Interviewer: An exposed methionine lies midway along one helix of this site, with charged residues on either side. The target is a histidine kinase dimerisation/phosphoacceptor domain-containing protein from Alteromonadaceae, and the binder is a nanobody, numbered sequentially.

The target sequence is: MTDEKLAVIAKWVHDARKPLNRISMQAELVKMALNGDIPVEKAQEALDKIIVSTKDCSHALTEMMDELASGTAE

The starting nanobody is: QVQLVETGGGLVQPGGSLRLSCAASGFTIEDNLNGWARQVPGKGLEWVSYIDLDGDTWYQDSVKGRFTISRDNAKSTVYLQMNSLKPEDTAVYYCATLVWSDEAGRYVPSWGQGTQVTVSS

Predicted structure:
């Protein structure tokens, strides 16, 4: 695999990981709320943000496919 | 290697103010959940406040309206402004952030060394 192809793959992985990291952090807030460390209302807010983050991940993947389809990567 | 260093603690009279600072390195603070917890003498550790990736904040009821969490991303620093301090606010205050742990397969808290806040006449 060439260095140029690795750089493209690395960017794609990075852009998809941002919303995944948000999901993981918001899931830890849900666990804290279930433990009674923070109010249960924060679990609902965190779940809502998780749902938004899944949509962001889907969008990021679509943008990567569009860039690859329209690019002239060698 | 996440590093968190708290400063700004001290002795203050009831009704006074302090601003705690948490200098962070080894990660990007705006990409992480950051917060403050405190250890009250003779009691367990309790969360005081956090600020998430979107800038949304939470405060425990006993400090709401008196404490304000903020961050300065350019300085990699998280702040806790504490106003109208009461004797029950006396504690060691710890800066905390959630960091990814490959070993645990999840985000886990990372803590600073703590700074003492004493509210007394």
């Amino acid at each position: 695999m060439t260095d140029e192809k690795l750089a493209v793959i690395a960017k794609w992985v990075h852009d998809a990981r941002k919303p995944l990291n948000r999901i993981s952090m918001q899931a830890e807030l849900v666990k804290m709320a279930l433990n009674g460390d923070i109010p249960v209302e924060k679990a609902q807010e965190a779940l809502d943000k998780i749902i938004v983050s899944t949509k962001d991940c889907s969008h990021a993947l679509t943008e990567m496919m569009d860039e690859l389809a329209s690019g002239t990567a060698e | 290697q996440v590093q968190l260093v708290e400063t700004g603690g001290g002795l203050v009279q009831p009704g006074g103010s302090l601003r705690l600072s948490c200098a962070a390195s080894g990660f990007t603070i705006e990409d992480n959940l950051n917060g403050w917890a405190r250890q009250v003498p003779g009691k367990g550790l309790e969360w005081v406040s956090y600020i998430d990736l979107d800038g949304d904040t939470w405060y425990q009821d006993s400090v709401k309206g008196r404490f304000t969490i903020s961050r300065d991303n350019a300085k990699s620093t998280v702040y806790l402004q504490m106003n109208s301090l009461k004797p029950e606010d006396t504690a060691v205050y710890y800066c905390a952030t959630l960091v990814w742990s490959d070993e645990a397969g999840r985000y886990v808290p990372s803590w600073g060394q703590g700074t003492q806040v004493t509210v007394s006449s």

How do they meet?

Designer: That methionine is the target's Met25, in a mostly helical site. The binder's CDR2 faces the target's Arg22, Met25, Leu29, Ile38 and Lys49, while CDR3 reaches Asn21, Ser24, Met25 and Glu28. Every structure and outcome here is a computed estimate, and none is a measurement.

Interviewer: Take Pro109Glu in the binder's CDR3, where the proline has no steady contact with the target. What happens?

Designer: It scores above the start and becomes the best design so far. The glutamate makes no steady contact either, although the binder's Asp54 now packs against the target's Arg22. The contacts don't really explain the gain.

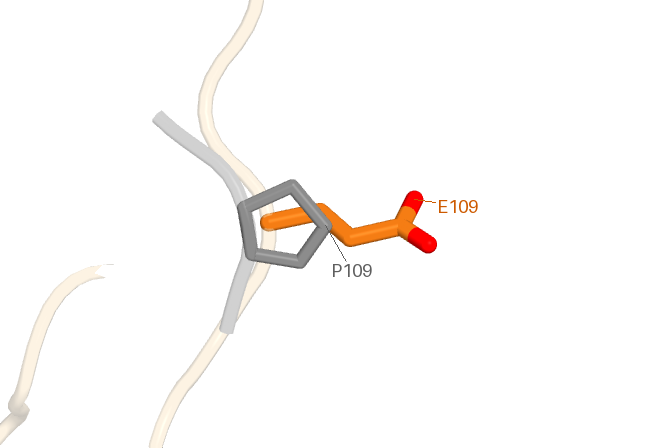
Pro109Glu, with no target residue near enough to draw; close-ups show the old side chain in gray, the new in orange and target residues in blue. Here and below, any dashes link polar atoms that lie close in one sampled model; only those that persist from model to model count as bonds in the text.

Interviewer: What about Asp54His in CDR2? The aspartate rests against the target's Arg22 and forms a salt bridge with it.

Designer: That variant scores far below the best design so far, and no reliable pose emerges. In this design, the replacement probably removes the acid that balances Arg22.

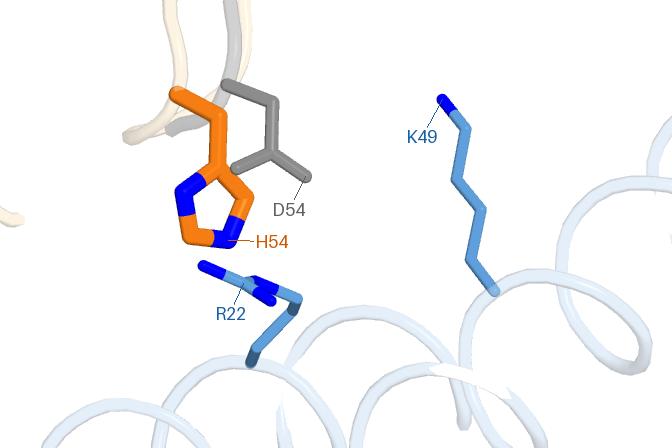
Asp54His beside the target's Arg22 and Lys49.

Interviewer: The binder's Tyr107, in CDR3, lies against the target's Ser24 and Met25. How does Tyr107His fare?

Designer: It scores about level and isn't kept. Histidine retains those contacts, adds packing on the target's Asn21 and hydrogen-bonds to Asn21 and Ser24. The binder's Asp31 also gains a backbone hydrogen bond to Asn21. Extra bonds bring no net gain here.

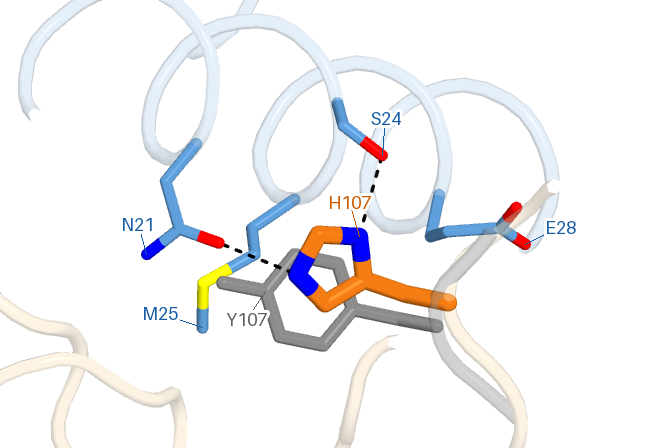
Tyr107His with the target's Asn21, Ser24, Met25 and Glu28.

Interviewer: Consider Leu33Tyr, Asp52Tyr and Asp54Ile together. Leu33, in CDR1, touches the target's Met25 and Leu29, while the CDR2 aspartates pair with its Lys49 and Arg22, respectively.

Designer: The combination scores far below the best design so far and has no dependable pose. Losing two acids opposite positive residues while adding bulk is a plausible cause, but no single replacement can be blamed.

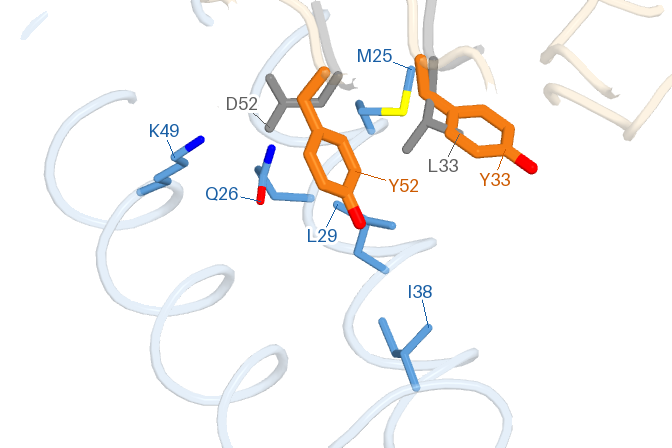
Asp52Tyr and Leu33Tyr, laid onto the earlier design's pose, with the target's Met25, Gln26, Leu29, Ile38 and Lys49.

Interviewer: And Tyr50Lys? That CDR2 tyrosine sits against the target's Leu29 and Ile38.

Designer: Far below again, with the binder's placement uncertain. An aromatic ring covers those hydrophobic side chains well, whereas lysine would presumably bring a charge into a greasy patch.

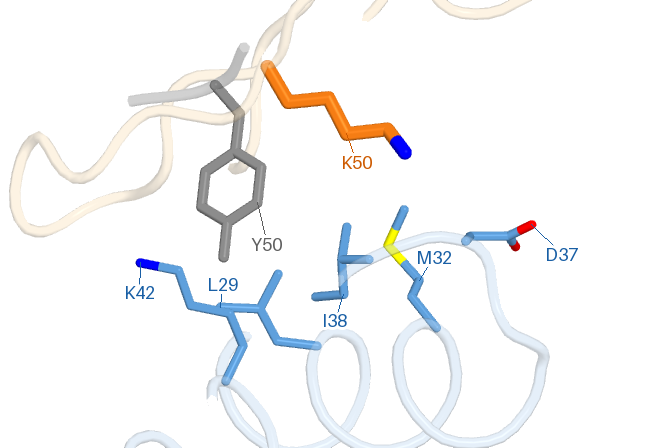
Tyr50Lys among the target's Leu29, Met32, Asp37, Ile38 and Lys42.

Interviewer: What does Leu33Pro do, given the leucine's contacts with the target's Met25 and Leu29?

Designer: It scores far below the best design so far, and the prediction settles on no convincing complex. Proline has less reach and no backbone NH, so it may both shrink the hydrophobic contact and distort CDR1.

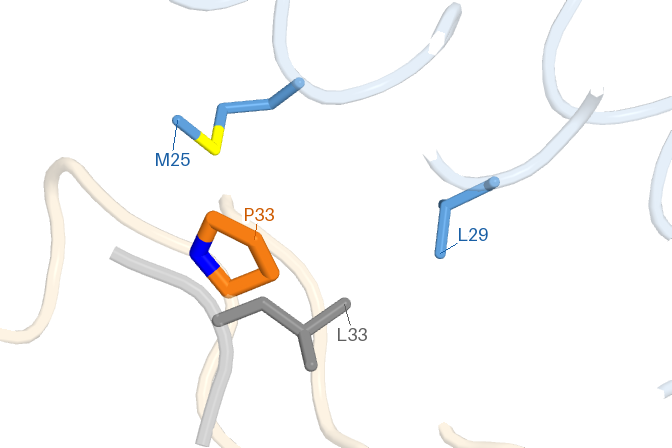
Leu33Pro opposite the target's Met25 and Leu29.

Interviewer: Next door in CDR1, Asn32 only grazes the target's Met25. How about Asn32Leu?

Designer: This one scores below the best design so far. Leucine does pack on Met25, and the binder's Leu98 picks up the target's Glu28. However, the binder's Leu33 loses Met25, and its Asp54 stops packing on Arg22. The new contact seems to come at the expense of existing ones.

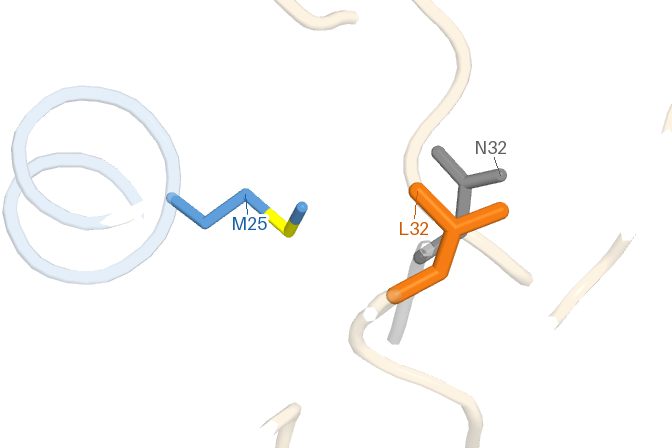
Asn32Leu near the target's Met25.

Interviewer: Suppose Leu33Pro comes with Asp52Glu and Trp58Tyr. Leu33 touches the target's Met25 and Leu29, Asp52 pairs with Lys49, and Trp58, in CDR2, covers Ile38, Pro39 and Lys42.

Designer: The variant scores far below the best design so far, without a trustworthy pose. The proline does that much on its own, so we learn little about the longer acid or the smaller ring.

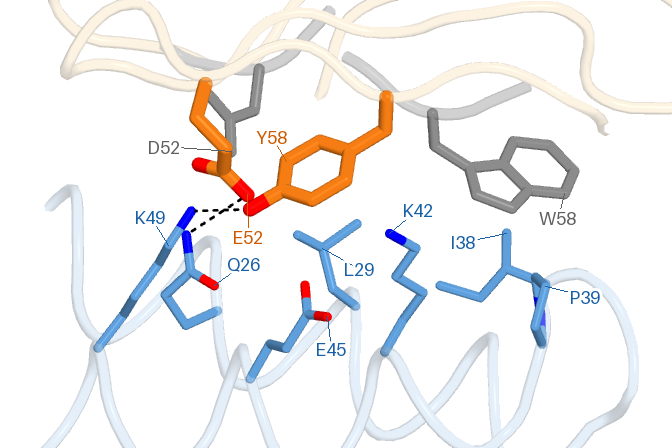
Trp58Tyr and Asp52Glu with the target's Gln26, Leu29, Ile38, Pro39, Lys42, Glu45 and Lys49.

Interviewer: What if Asp54Ala trims the side chain that touches and pairs with the target's Arg22?

Designer: It scores below the best design so far. Alanine holds no steady contact with the target, and the likely cost is that neither charge nor packing takes the aspartate's place.

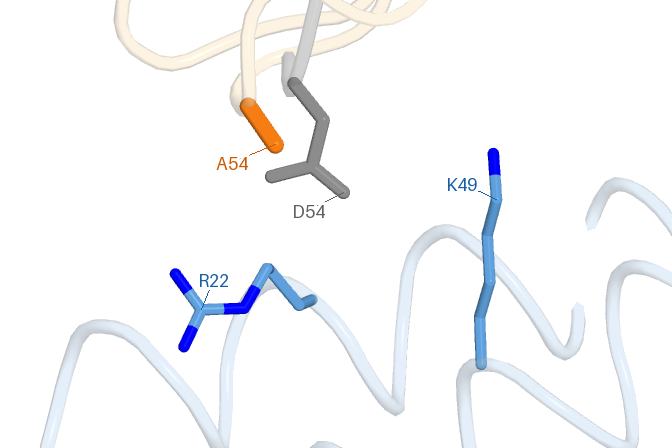
Asp54Ala with the target's Arg22 and Lys49.

Interviewer: Now Asp54Glu, Asp56Thr and Arg106Gly. The CDR2 aspartates form salt bridges to the target's Arg22 and Lys49, respectively, and Arg106, in CDR3, sits near the like charge of its Lys31.

Designer: Together they score below the best design so far, and the pose is unresolved. Any relief from repulsion may be outweighed by losing an acid at Lys49 or loosening CDR3 with glycine. The effects can't be separated.

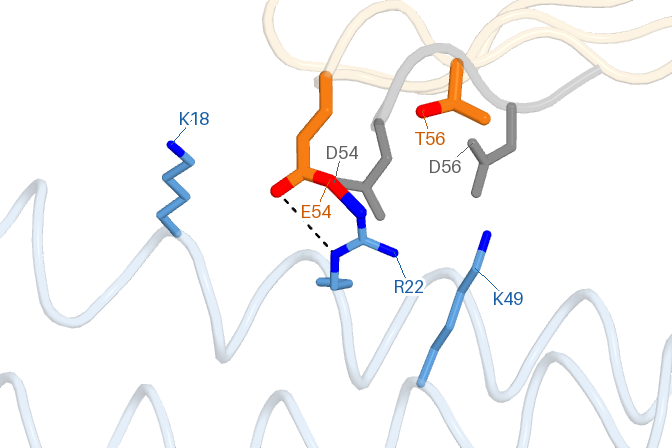
Asp54Glu and Asp56Thr with the target's Lys18, Arg22 and Lys49.

Interviewer: How about Leu33Phe, Leu53Asp and Tyr107His? Leu33 contacts the target's Met25 and Leu29; Leu53, in CDR2, contacts Asn21, Arg22 and Met25; and Tyr107 contacts Ser24 and Met25.

Designer: This variant scores above the best design so far, and all three replacements carry forward. Phe33 packs on the target's Leu29 and Met32. Asp53 keeps touching Met25, forms a salt bridge with Arg22 and hydrogen-bonds to Gln26. His107 packs on Asn21, Ser24 and Met25 and hydrogen-bonds to the first two. Elsewhere, the binder's Leu98 gains contact with Glu28, while its Asp54 stops packing on Arg22.

Each new side chain appears to suit its surroundings, with a large ring on the hydrophobic patch and polar groups facing polar partners, but this variant alone can't divide the credit.

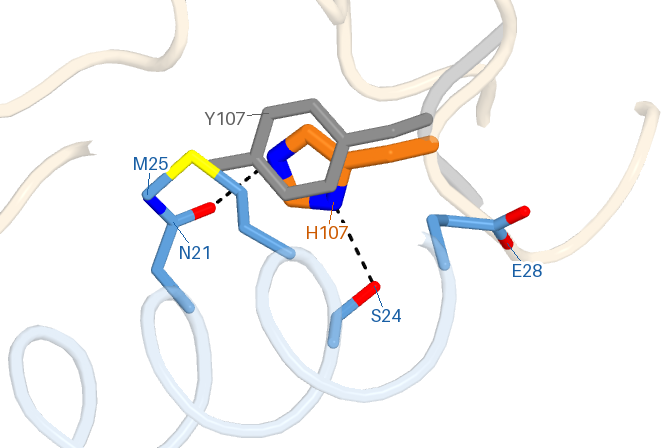
Tyr107His with the target's Asn21, Ser24, Met25 and Glu28.

Interviewer: From there, what do Tyr50Ser, Asp53Tyr and Asp54Tyr give? Tyr50 covers the target's Leu29 and Ile38, Asp53 engages Arg22, Met25 and Gln26, and Asp54 now pairs with both Arg22 and Lys49.

Designer: They score far below the best design so far, with no credible pose. Serine is probably too small to cover the hydrophobic patch, and both acids near Arg22 vanish at once. Either could matter.

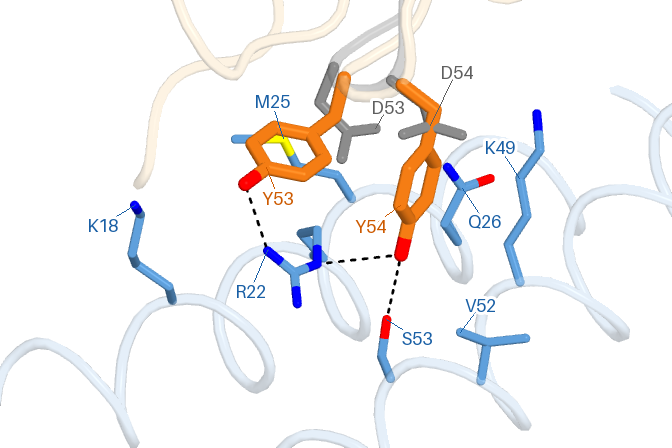
Asp54Tyr and Asp53Tyr with the target's Lys18, Arg22, Met25, Gln26, Lys49, Val52 and Ser53.

Interviewer: Take Phe33Met, Asp52Lys and Leu98Phe. Phe33 touches the target's Leu29 and Met32, Asp52 bonds to Gln26 and Lys49, and Leu98, in CDR3, lies against Met25 and Glu28.

Designer: The result scores far below the best design so far, despite plenty of packing. Met33 touches the target's Met25, Leu29 and Met32, Phe98 touches Glu28 and Met32, and the binder's Trp100 reaches Ser24. Lys52 keeps the Gln26 hydrogen bond and meets Leu29, but puts a positive charge beside Lys49. The binder also loses the bonds from Asp53 to Gln26 and from Asp54 to Arg22. Charge reversal is the main suspect, though it isn't isolated.

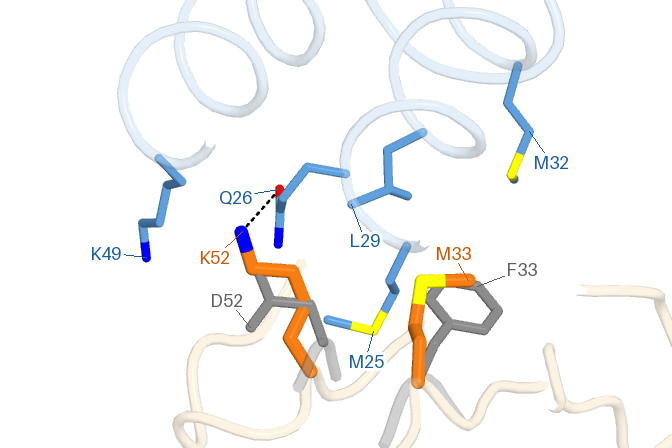
Asp52Lys and Phe33Met with the target's Met25, Gln26, Leu29, Met32 and Lys49.

Interviewer: What about His107Leu? The histidine packs on the target's Asn21, Ser24 and Met25, with hydrogen bonds to Asn21 and Ser24.

Designer: Leucine scores below histidine. It touches the target's Ser24, Met25 and Glu28, and the binder's Phe33 gains Met25, but the hydrogen bonds disappear, as does the salt bridge from the binder's Arg106 to Glu28. Hydrophobic contact apparently doesn't make up for those polar losses.

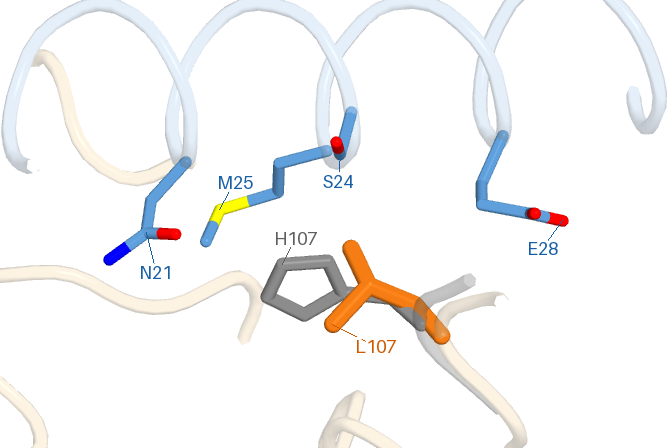
His107Leu with the target's Asn21, Ser24, Met25 and Glu28.

Interviewer: And His107Tyr, which puts the starting residue back in place of those same histidine contacts?

Designer: It also scores below the best design so far. Tyrosine packs on the target's Ser24 and Met25 without the hydrogen bonds. The two residues tie in the earlier design, so histidine's advantage seems to depend on having Phe33, Asp53 or both in the binder.

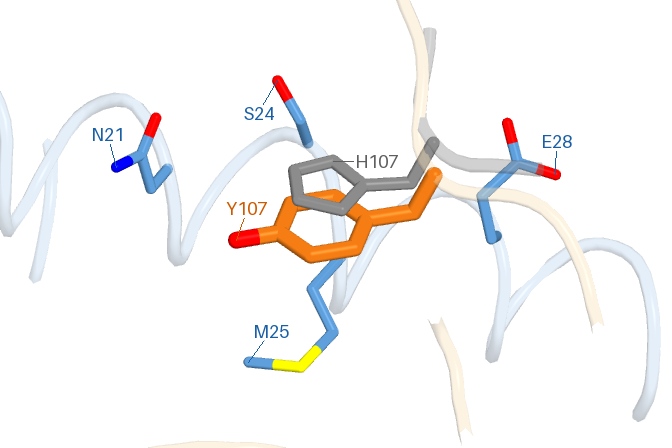
His107Tyr with the target's Asn21, Ser24, Met25 and Glu28.

Interviewer: Consider Asp53Gln, Trp58Tyr and His107Phe. Asp53 meets the target's Arg22, Met25 and Gln26; Trp58 covers Ile38, Pro39 and Lys42; and His107 engages Asn21, Ser24 and Met25.

Designer: That variant scores far below the best design so far and can't be placed with confidence. It removes a charge, shrinks a ring and gives up side-chain hydrogen bonding in three separate areas, so the costs may add up.

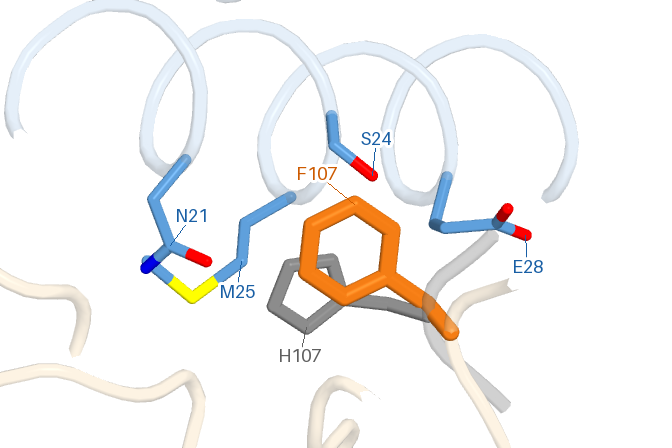
His107Phe, laid onto the earlier design's pose, with the target's Asn21, Ser24, Met25 and Glu28.

Interviewer: What does Asp54His do in the current design? The aspartate has salt bridges to the target's Arg22 and Lys49, and packs on Lys49 too.

Designer: Here it scores above the best design so far and is kept. His54 packs on both Arg22 and Lys49, and the binder's framework Trp47 gains the target's Ile38. The binder's Asp53 loses its salt bridge to Arg22 but stays in contact.

The same replacement scores far below its parent when position 53 is leucine. Perhaps Asp53 now supplies enough negative charge nearby to free position 54 for packing. That is tentative, because the salt bridge is gone and positions 33 and 107 also differ.

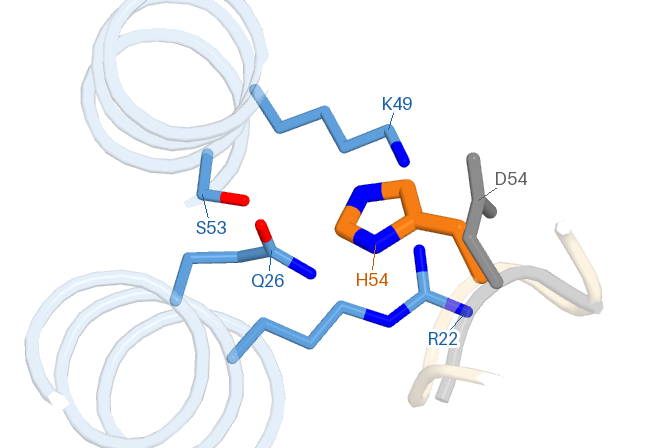
Asp54His with the target's Arg22, Gln26, Lys49 and Ser53.

Interviewer: Which design comes out best overall?

Designer: That one, carrying Leu33Phe, Leu53Asp, Asp54His, Tyr107His and Pro109Glu. It scores far above the start, and its predicted interface is moderately confident.

Its sequence is: QVQLVETGGGLVQPGGSLRLSCAASGFTIEDNFNGWARQVPGKGLEWVSYIDDHGDTWYQDSVKGRFTISRDNAKSTVYLQMNSLKPEDTAVYYCATLVWSDEAGRHVESWGQGTQVTVSS

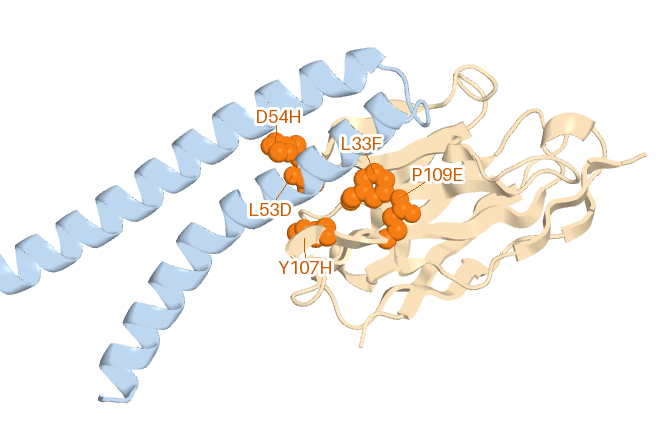
The whole final complex, with the target in pale blue, the binder in pale orange and side chains that differ from the start as orange spheres.

Interviewer: So what does this target want from a binder?

Designer: The predictions favor aromatic cover for its hydrophobic patch. The binder's Phe33 and Tyr50 meet the target's Leu29, while Trp47, Tyr50 and Trp58 surround Ile38, with Trp47 also reaching Met32.

They favor acids toward the target's basic residues. The binder's Asp52 and Asp56 pair with Lys49, and Asp53 lies against Arg22, with Asp52 and Asp53 both hydrogen-bonding to Gln26. Histidine is preferred at binder position 54 only in the design that has Asp53.

Around the target's Met25, they favor the binder's Leu98 for packing and His107, a small polar ring that also hydrogen-bonds to Ser24. Nearby, the binder's Arg106 pairs with the target's Glu28.

They disfavor proline at binder position 33, lysine at 50, leucine at 32 or 107, and alanine at 54. Less certainly, they argue against a positive charge facing the target's Lys49 or removing several CDR2 acids together. Positions 54 and 107 are best judged alongside the rest of the binder, since the same replacement can score differently once other residues change.